# Fitting a nanobody to bacterial RuvA

The target was the bacterial DNA replication and repair protein RuvA, possibly a single domain of it, and the binder was a nanobody of 123 residues. All structures and binding effects described here were computed rather than measured.

Target sequence: MLNIRAPHVWIVRVQGESMRDAGIYDGGVLIVDRSITARTGQIVLAYVDNQPLVKRLAKAPDDRWLLESAHPDYKTITPDQYGSIDVFGVVTWDLTKHVR

Starting nanobody: QVQLVESGGGLAKPGGSLRLSCVATGTISSINDGGWYRQAPGKDRELVAEITADGSTQYADSVKGRFTISRDDAKNAVYLQMSDLKSEDTAVYYCNIILVGRSPNVDMFNDYWGQGTRVTVSS

Predicted structure:
Amino acid sequence: MLNIRAPHVWIVRVQGESMRDAGIYDGGVLIVDRSITARTGQIVLAYVDNQPLVKRLAKAPDDRWLLESAHPDYKTITPDQYGSIDVFGVVTWDLTKHVR
Amino acid sequence: QVQLVESGGGLAKPGGSLRLSCVATGTISSINDGGWYRQAPGKDRELVAEITADGSTQYADSVKGRFTISRDDAKNAVYLQMSDLKSEDTAVYYCNIILVGRSPNVDMFNDYWGQGTRVTVSS
Repeated sequence: MLNIRAPHVWIVRVQGESMRDAGIYDGGVLIVDRSITARTGQIVLAYVDNQPLVKRLAKAPDDRWLLESAHPDYKTITPDQYGSIDVFGVVTWDLTKHVR
Repeated sequence: QVQLVESGGGLAKPGGSLRLSCVATGTISSINDGGWYRQAPGKDRELVAEITADGSTQYADSVKGRFTISRDDAKNAVYLQMSDLKSEDTAVYYCNIILVGRSPNVDMFNDYWGQGTRVTVSS
């Protein structure tokens, strides 16, 4: 159920192709919900060294977050590659072509 | 924390003028869109005026030629100049601002509403 009026709900326009194989394209519009506790396998907006990125969340063997892309040319971001990570919110909807 | 600071409402006589202001504070994000909505007792909230990122404006038919929306991006503010006020303009007026934070990988939009400013037009 789409609820865009809540203060924890953000609209995010994506730039680039790193999540193409998850159906998220350049210029795509996402609904991001900050009230949901992020879990492995979900697509999230996360700040990685203060840069916001849209990636799939996964766990490293040491229980730290991995950030997976959905595109063959984009590498997984591993814990050794970031100094800080803050999961901003969980992507709940992907709206294409007709989103404001 | 973002806050919308509304001002300029109050009591006016028919034919009078008021200027509503709405300033977004607590953010470095920019206004993408701004607008004013109103709600009279017993009625649904309706759009009065909006102004988009490119400066385009739209107005409800009931206010065209009497109301002017404008924006000041340096102040993160949206204004509604209300002229030739009529009794049917009596309502609570709500500011709506969509802010955008831009980055190389995403643009992030959030929608903010003011608490409402009462405008009463009576003789």

Residues are numbered sequentially along each chain, without an antibody numbering scheme. The site centred on the target strand from Val9 to Val14, flanked by loops and by hydrophobic residues including Leu45, Pro52 and Phe88. The nanobody's CDR3 loop lay along this strand, hydrogen bonding backbone to backbone with the target's Ile11, Arg13 and Gln15. Every change below was made in the nanobody.

## Step 1: N110T/Y112H

Asn110 rested against the target's Trp10, which Tyr112 only grazed. Judged against the starting design, N110T/Y112H conferred essentially no change in predicted binding, and it was not kept.

Thr110 still packed on Trp10, while His112 made no lasting contact. Swapping one small polar residue for another probably preserved what mattered at 110.

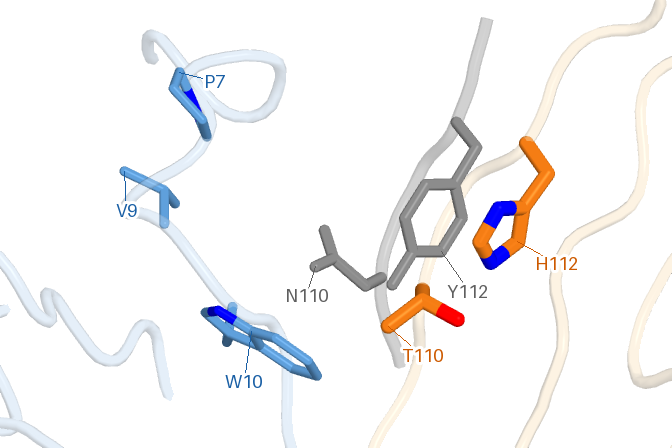
N110T/Y112H near the target's Pro7, Val9 and Trp10, with old side chains gray, new ones orange and target residues blue. The close-ups each come from a single predicted structure, whose polar contacts are dashed; the description keeps to bonds found in a majority of the models.

## Step 2: N105L/D107M

Asn105 paired its backbone with the target's Gln15 and leaned on Leu53. Asp107 paired its backbone with the target's Arg13 and also hydrogen bonded to Gln15. With N105L/D107M introduced, the predicted verdict was severe impairment.

No reliable binding arrangement emerged. Two hydrophobic side chains may have suited this polar patch poorly, though either change could have been responsible.

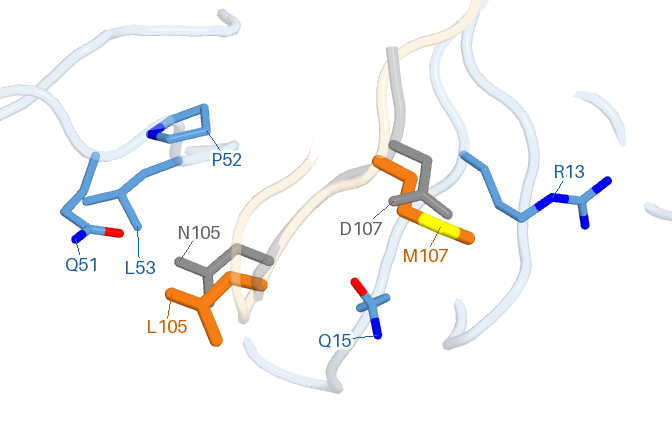
N105L/D107M beside the target's Arg13, Gln15, Pro52 and Leu53.

## Step 3: V106I/M108D

Val106 packed against the target's Val12 and Pro52, and Met108 against its Trp10, Leu45 and Phe88. The V106I/M108D variant was predicted to bind far less strongly than the starting design.

It could not be placed with confidence. Burying aspartate among hydrophobic residues strips water from its charge without compensation, which was the likeliest problem, although the larger isoleucine may have contributed.

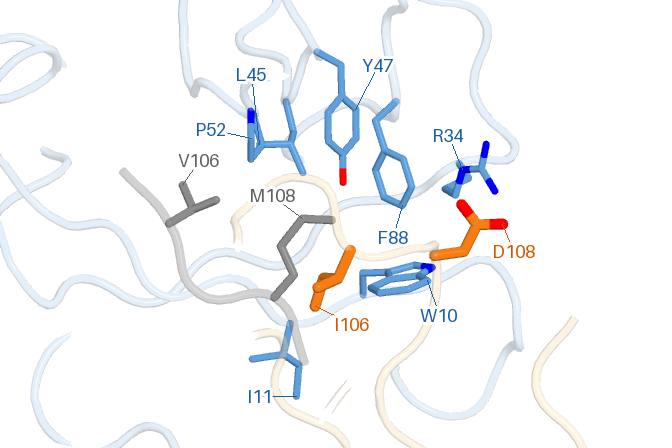
V106I/M108D laid onto the earlier design's pose, near the target's Trp10, Leu45, Pro52 and Phe88.

## Step 4: N105S/D107N

These changes kept polar side chains where Asn105 met the target's Gln15 and Leu53, and Asp107 met its Arg13 and Gln15. Against the starting design, N105S/D107N conferred greatly diminished predicted binding.

Again the complex was uncertain, so polarity alone seemed insufficient. Like step 2, this removed the negative charge beside Arg13, a plausible shared cause, but position 105 changed both times too.

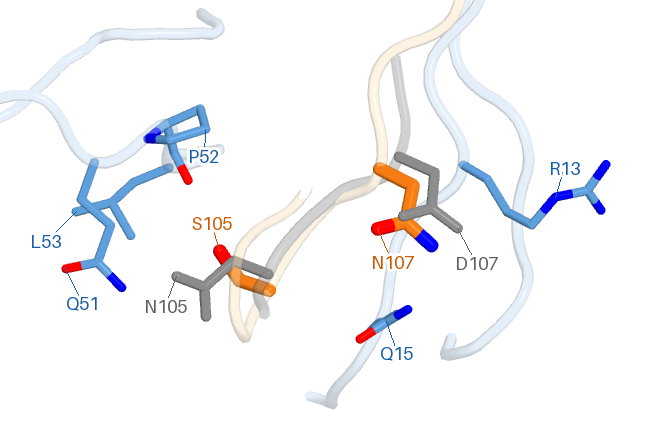
N105S/D107N beside the target's Arg13, Gln15, Pro52 and Leu53.

## Step 5: I98M/D111F

Neither Ile98 nor Asp111 had a persistent contact with the target. Introducing I98M/D111F brought a large predicted improvement, and this became the best design so far.

Phe111 packed against the target's Ile4 and Arg5, and Met98 brushed its Ile11. The nanobody's Asn96 also gained a hydrogen bond to Arg5. An aromatic ring can cover both isoleucine and the hydrocarbon part of arginine, so Phe111 probably extended the interface, though it was not tested alone.

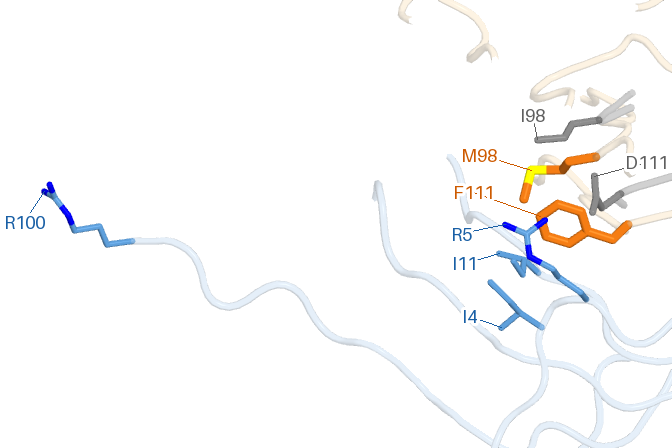
I98M/D111F with the target's Ile4, Arg5 and Ile11.

## Step 6: R102Y/F111L

Arg102 sat near the target's likewise positive Arg13, and Phe111 covered the target's Ile4 and Arg5. The R102Y/F111L variant was expected to bind much less strongly than the best design so far.

No dependable model of the complex resulted. Removing a charge repulsion should help in principle, so leucine may have been a poor substitute for the flat ring, or Tyr102 may have disturbed the loop.

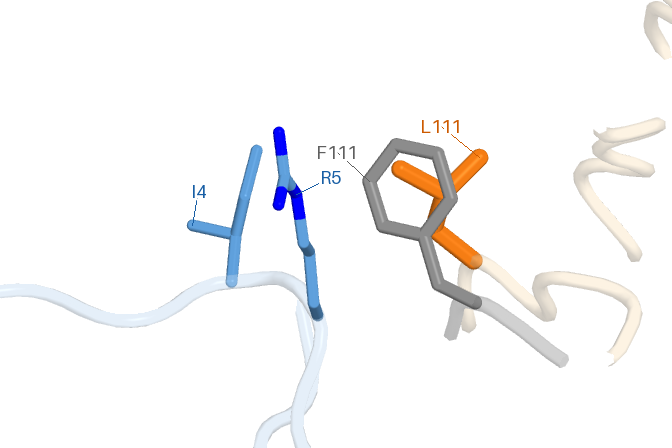
F111L next to the target's Ile4 and Arg5.

## Step 7: V106L/Y112N

Val106 lay on the target's Val12 and Pro52, while Tyr112 skimmed its Trp10. Judged against the best design so far, V106L/Y112N sharply diminished predicted binding.

Leu106 kept valine's partners and also reached the target's Val14, Met19 and Leu45, while Asn112 held no stable contact. However, the nanobody's Met108 lost Leu45, and its Ser103 lost a hydrogen bond to the target's Gln15. The longer side chain may have displaced its neighbours despite touching more itself.

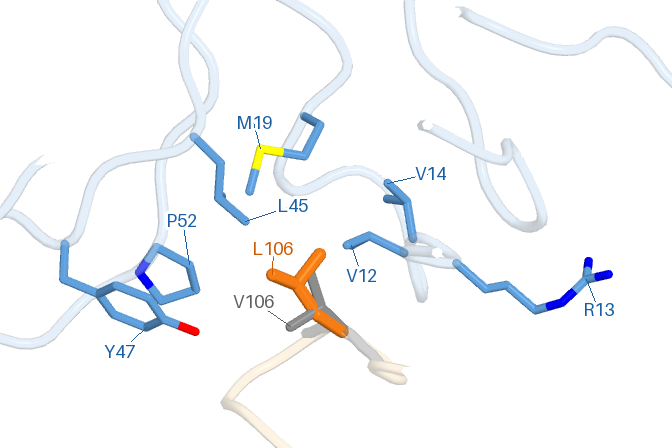
V106L among the target's Val12, Val14, Met19, Leu45 and Pro52.

## Step 8: F109Y/F111D

Phe109 paired its backbone with the target's Ile11 and packed on Ile11 and Arg13. Phe111 lay against the target's Ile4 and Arg5. With F109Y/F111D, the computed verdict was impairment.

Tyr109 held Ile11 but lost Arg13. The restored Asp111 formed a salt bridge with Arg5, while the nanobody's Asn96 lost its bond to that residue. An exposed salt bridge, competing with water, was probably worth less than the ring's packing.

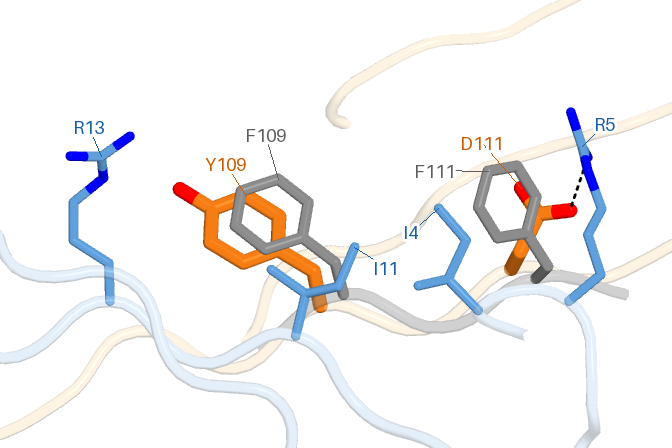
F109Y/F111D with the target's Ile4, Arg5, Ile11 and Arg13.

## Step 9: S103G/F109G

Ser103 made a backbone hydrogen bond to the target's Gln15, and the ring of Phe109 spanned the target's Ile11 and Arg13. The S103G/F109G variant was predicted to bind less strongly than the best design so far.

Gly103 scarcely reached Gln15. Gly109 kept the backbone bond to Ile11 but had no side chain to pack. Lost packing and a more flexible loop could both have cost binding.

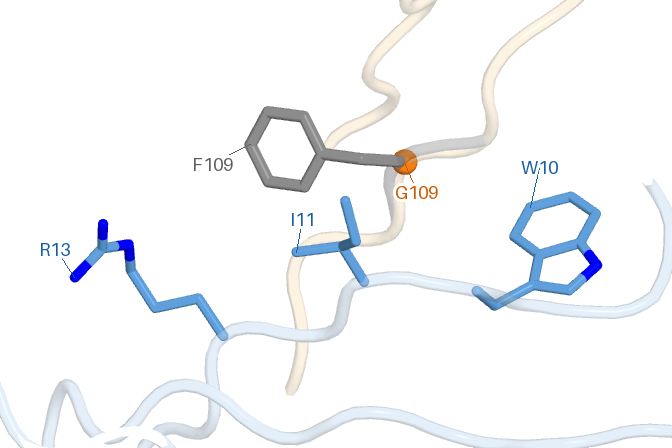
F109G beside the target's Trp10, Ile11 and Arg13.

## Step 10: S56R/N110H

Ser56, in CDR2, made no regular target contact. Asn110 by now hydrogen bonded to the backbone of the target's Pro7 and Val9 and packed on Trp10. Judged against the best design so far, S56R/N110H improved predicted binding, and both changes were carried forward.

His110 packed on Pro7 and Trp10 and retained the bond to Val9. Histidine combines a flat ring with hydrogen-bonding nitrogens, which seemed to suit this spot. Arg56 did not engage the target, but an indirect effect remained possible.

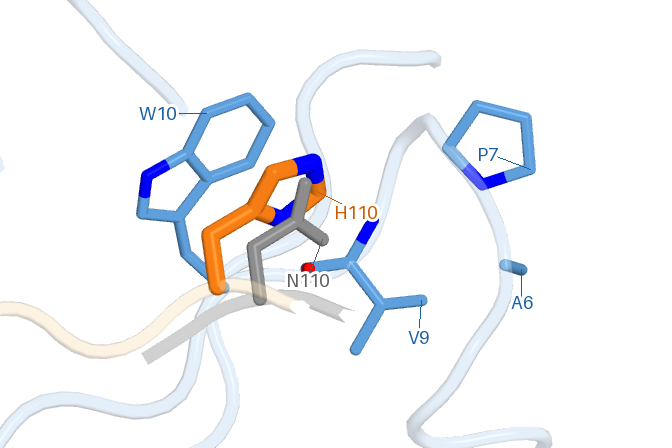
N110H against the target's Pro7, Val9 and Trp10.

## Step 11: N105Y/F109Y

Asn105 contacted the target's Gln15 and Leu53, and Phe109 its Ile11 and Arg13. Introducing N105Y/F109Y left predicted binding about the same, so neither change was adopted here.

Tyr105 reproduced the backbone bond and packing of asparagine, and Tyr109 kept only Ile11. The nanobody's Arg102 no longer approached Arg13, but its Asp107 lost a salt bridge there, so effects may have cancelled. The apparent tolerance at 105 pointed further toward Asp107 in steps 2 and 4.

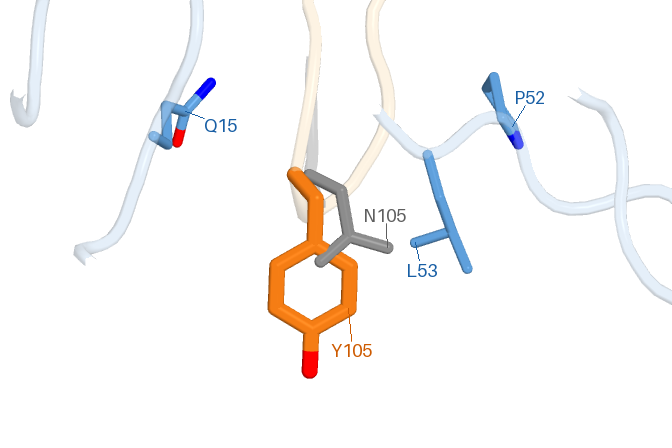
N105Y near the target's Gln15, Pro52 and Leu53.

## Step 12: G101W/F109Y

Gly101 had no consistent target contact, while Phe109 still lay across the target's Ile11 and Arg13. The G101W/F109Y variant was modelled as binding more strongly than the best design so far, and replaced it.

Trp101 packed on the target's Trp10, and Tyr109 held Ile11. The nanobody's His110 gained a bond to the target's Pro7 backbone, and the repulsion between Arg102 and Arg13 disappeared. Since F109Y also featured in the neutral step 11, the new aromatic packing was the likelier source of the gain.

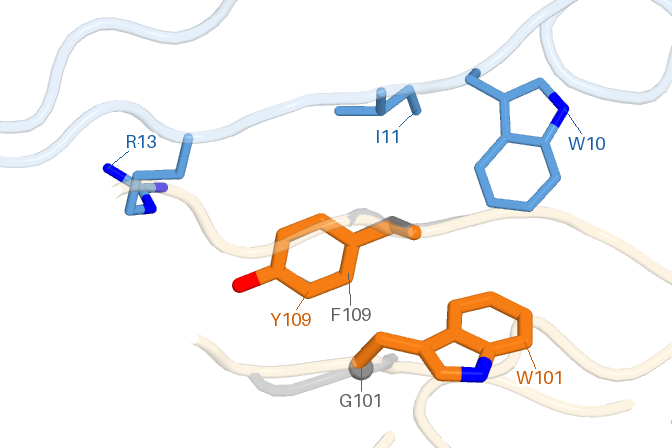
G101W/F109Y with the target's Trp10, Ile11 and Arg13.

## Step 13: V106T/H110F

Val106 now packed on the target's Val12, Leu45 and Pro52, with a backbone bond to Gln15. His110 both packed and hydrogen bonded in the target's Pro7, Val9 and Trp10 region. Against the best design so far, V106T/H110F conferred much weaker predicted binding.

Thr106 retained only Pro52. Phe110 packed on Pro7, Val9 and Trp10 but made no hydrogen bonds. Both probably hurt, one putting a hydroxyl on a hydrophobic surface and the other depriving backbone groups of a partner.

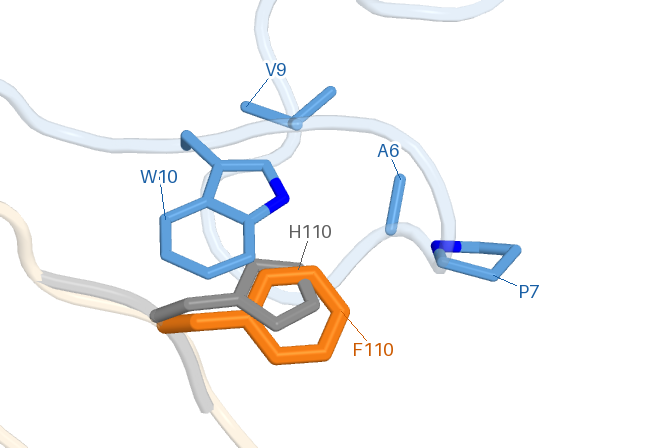
H110F against the target's Pro7, Val9 and Trp10.

## Step 14: N96Q/Y109W

Asn96 hydrogen bonded to the target's Arg5, and Tyr109 to the backbone of Ile11, on which it also packed. With N96Q/Y109W introduced, binding was predicted to be impaired.

Gln96 kept its bond and added packing on Arg5, while Trp109 held Ile11 and reached Arg13. Yet the nanobody's Val106 lost the target's Val12, and Asp107 lost its bond to Gln15. The extra bulk may have shifted the loop.

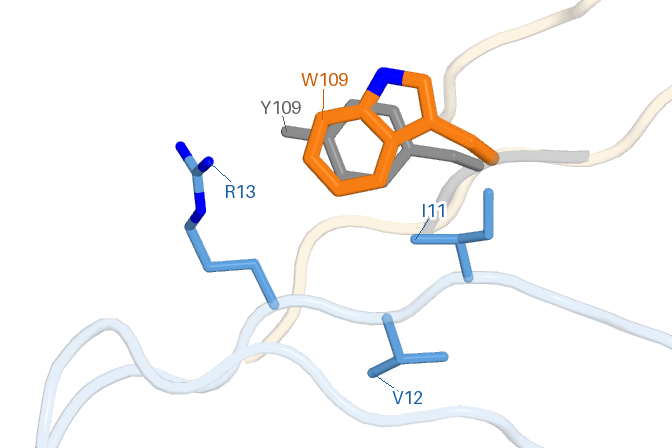
Y109W beside the target's Ile11, Val12 and Arg13.

## Step 15: V106H/Y109A

Val106 occupied the target's Val12, Leu45 and Pro52 patch, and Tyr109 covered its Ile11. The V106H/Y109A variant was predicted to bind far less strongly than the best design so far.

His106 packed on Val12, Pro52 and the target's Tyr47, hydrogen bonding to the last, but lost Leu45 and Gln15. Ala109 kept only its backbone bond. One new hydrogen bond apparently could not offset a polar ring in a hydrophobic patch and the loss of packing on Ile11.

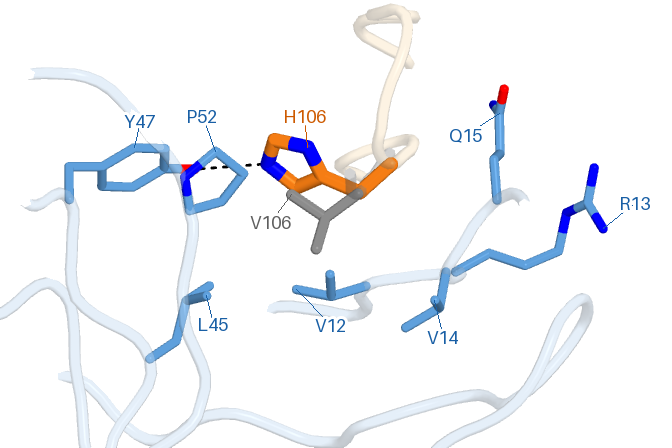
V106H among the target's Val12, Leu45, Tyr47 and Pro52.

## Step 16: W101M/Y109I

Trp101 lay on the target's Trp10, and Tyr109 on its Ile11. Judged against the best design so far, W101M/Y109I diminished predicted binding.

Met101 and Ile109 kept the same partners, although the nanobody's His110 lost a hydrogen bond to Trp10. The contacts explained little, but broad rings may have covered these surfaces better than aliphatic chains.

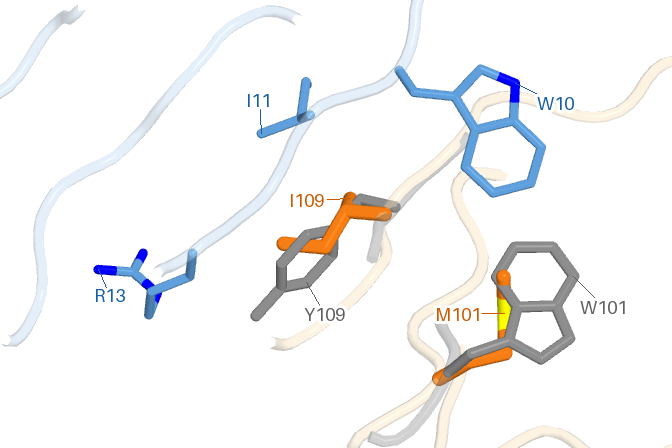
W101M/Y109I with the target's Trp10, Ile11 and Arg13.

## What this target wants from a binder

The best design overall came from step 12 and carried S56R/I98M/G101W/F109Y/N110H/D111F. It had a confidently modelled interface and was predicted to bind far better than the start.

Final nanobody: QVQLVESGGGLAKPGGSLRLSCVATGTISSINDGGWYRQAPGKDRELVAEITADGRTQYADSVKGRFTISRDDAKNAVYLQMSDLKSEDTAVYYCNIMLVWRSPNVDMYHFYWGQGTRVTVSS

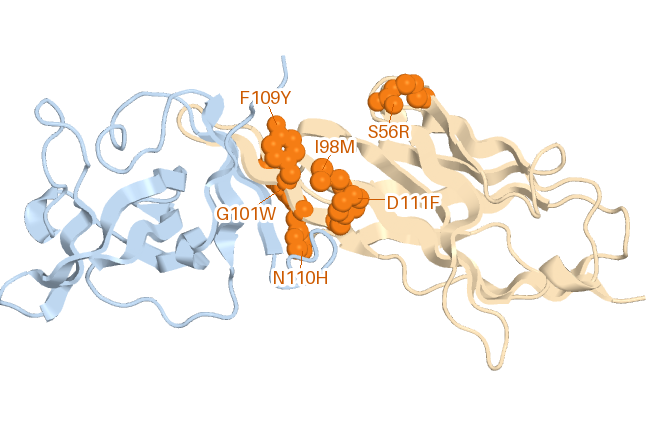
The final complex, with the target pale blue, the nanobody pale orange and side chains that differ from the start as orange spheres.

Because changes came in pairs, preferences at single positions remain inferences. The predictions favored a CDR3 whose backbone at 105, 107 and 109 paired with the target's Gln15, Arg13 and Ile11. At its core, they favored compact, hydrophobic Val106 on the target's Val12, Leu45 and Pro52, aspartate at 107 near Arg13 and Gln15, and flexible, hydrophobic Met108 against Trp10, Leu45, Tyr47 and Phe88.

Around that core, they favored rings: tryptophan at 101 on the target's Trp10, tyrosine or phenylalanine at 109 on Ile11, hydrogen-bonding histidine at 110 beside Pro7, Val9 and Trp10, and phenylalanine at 111 on Ile4 and Arg5, with Asn96 bonding to Arg5.

The predictions argued against larger or polar residues at 106, losing the charge at 107, burying one at 108, very small or very bulky residues at 109, and giving up the rings at 101 and 111. Extra contacts were a poor bargain when neighbouring residues lost theirs.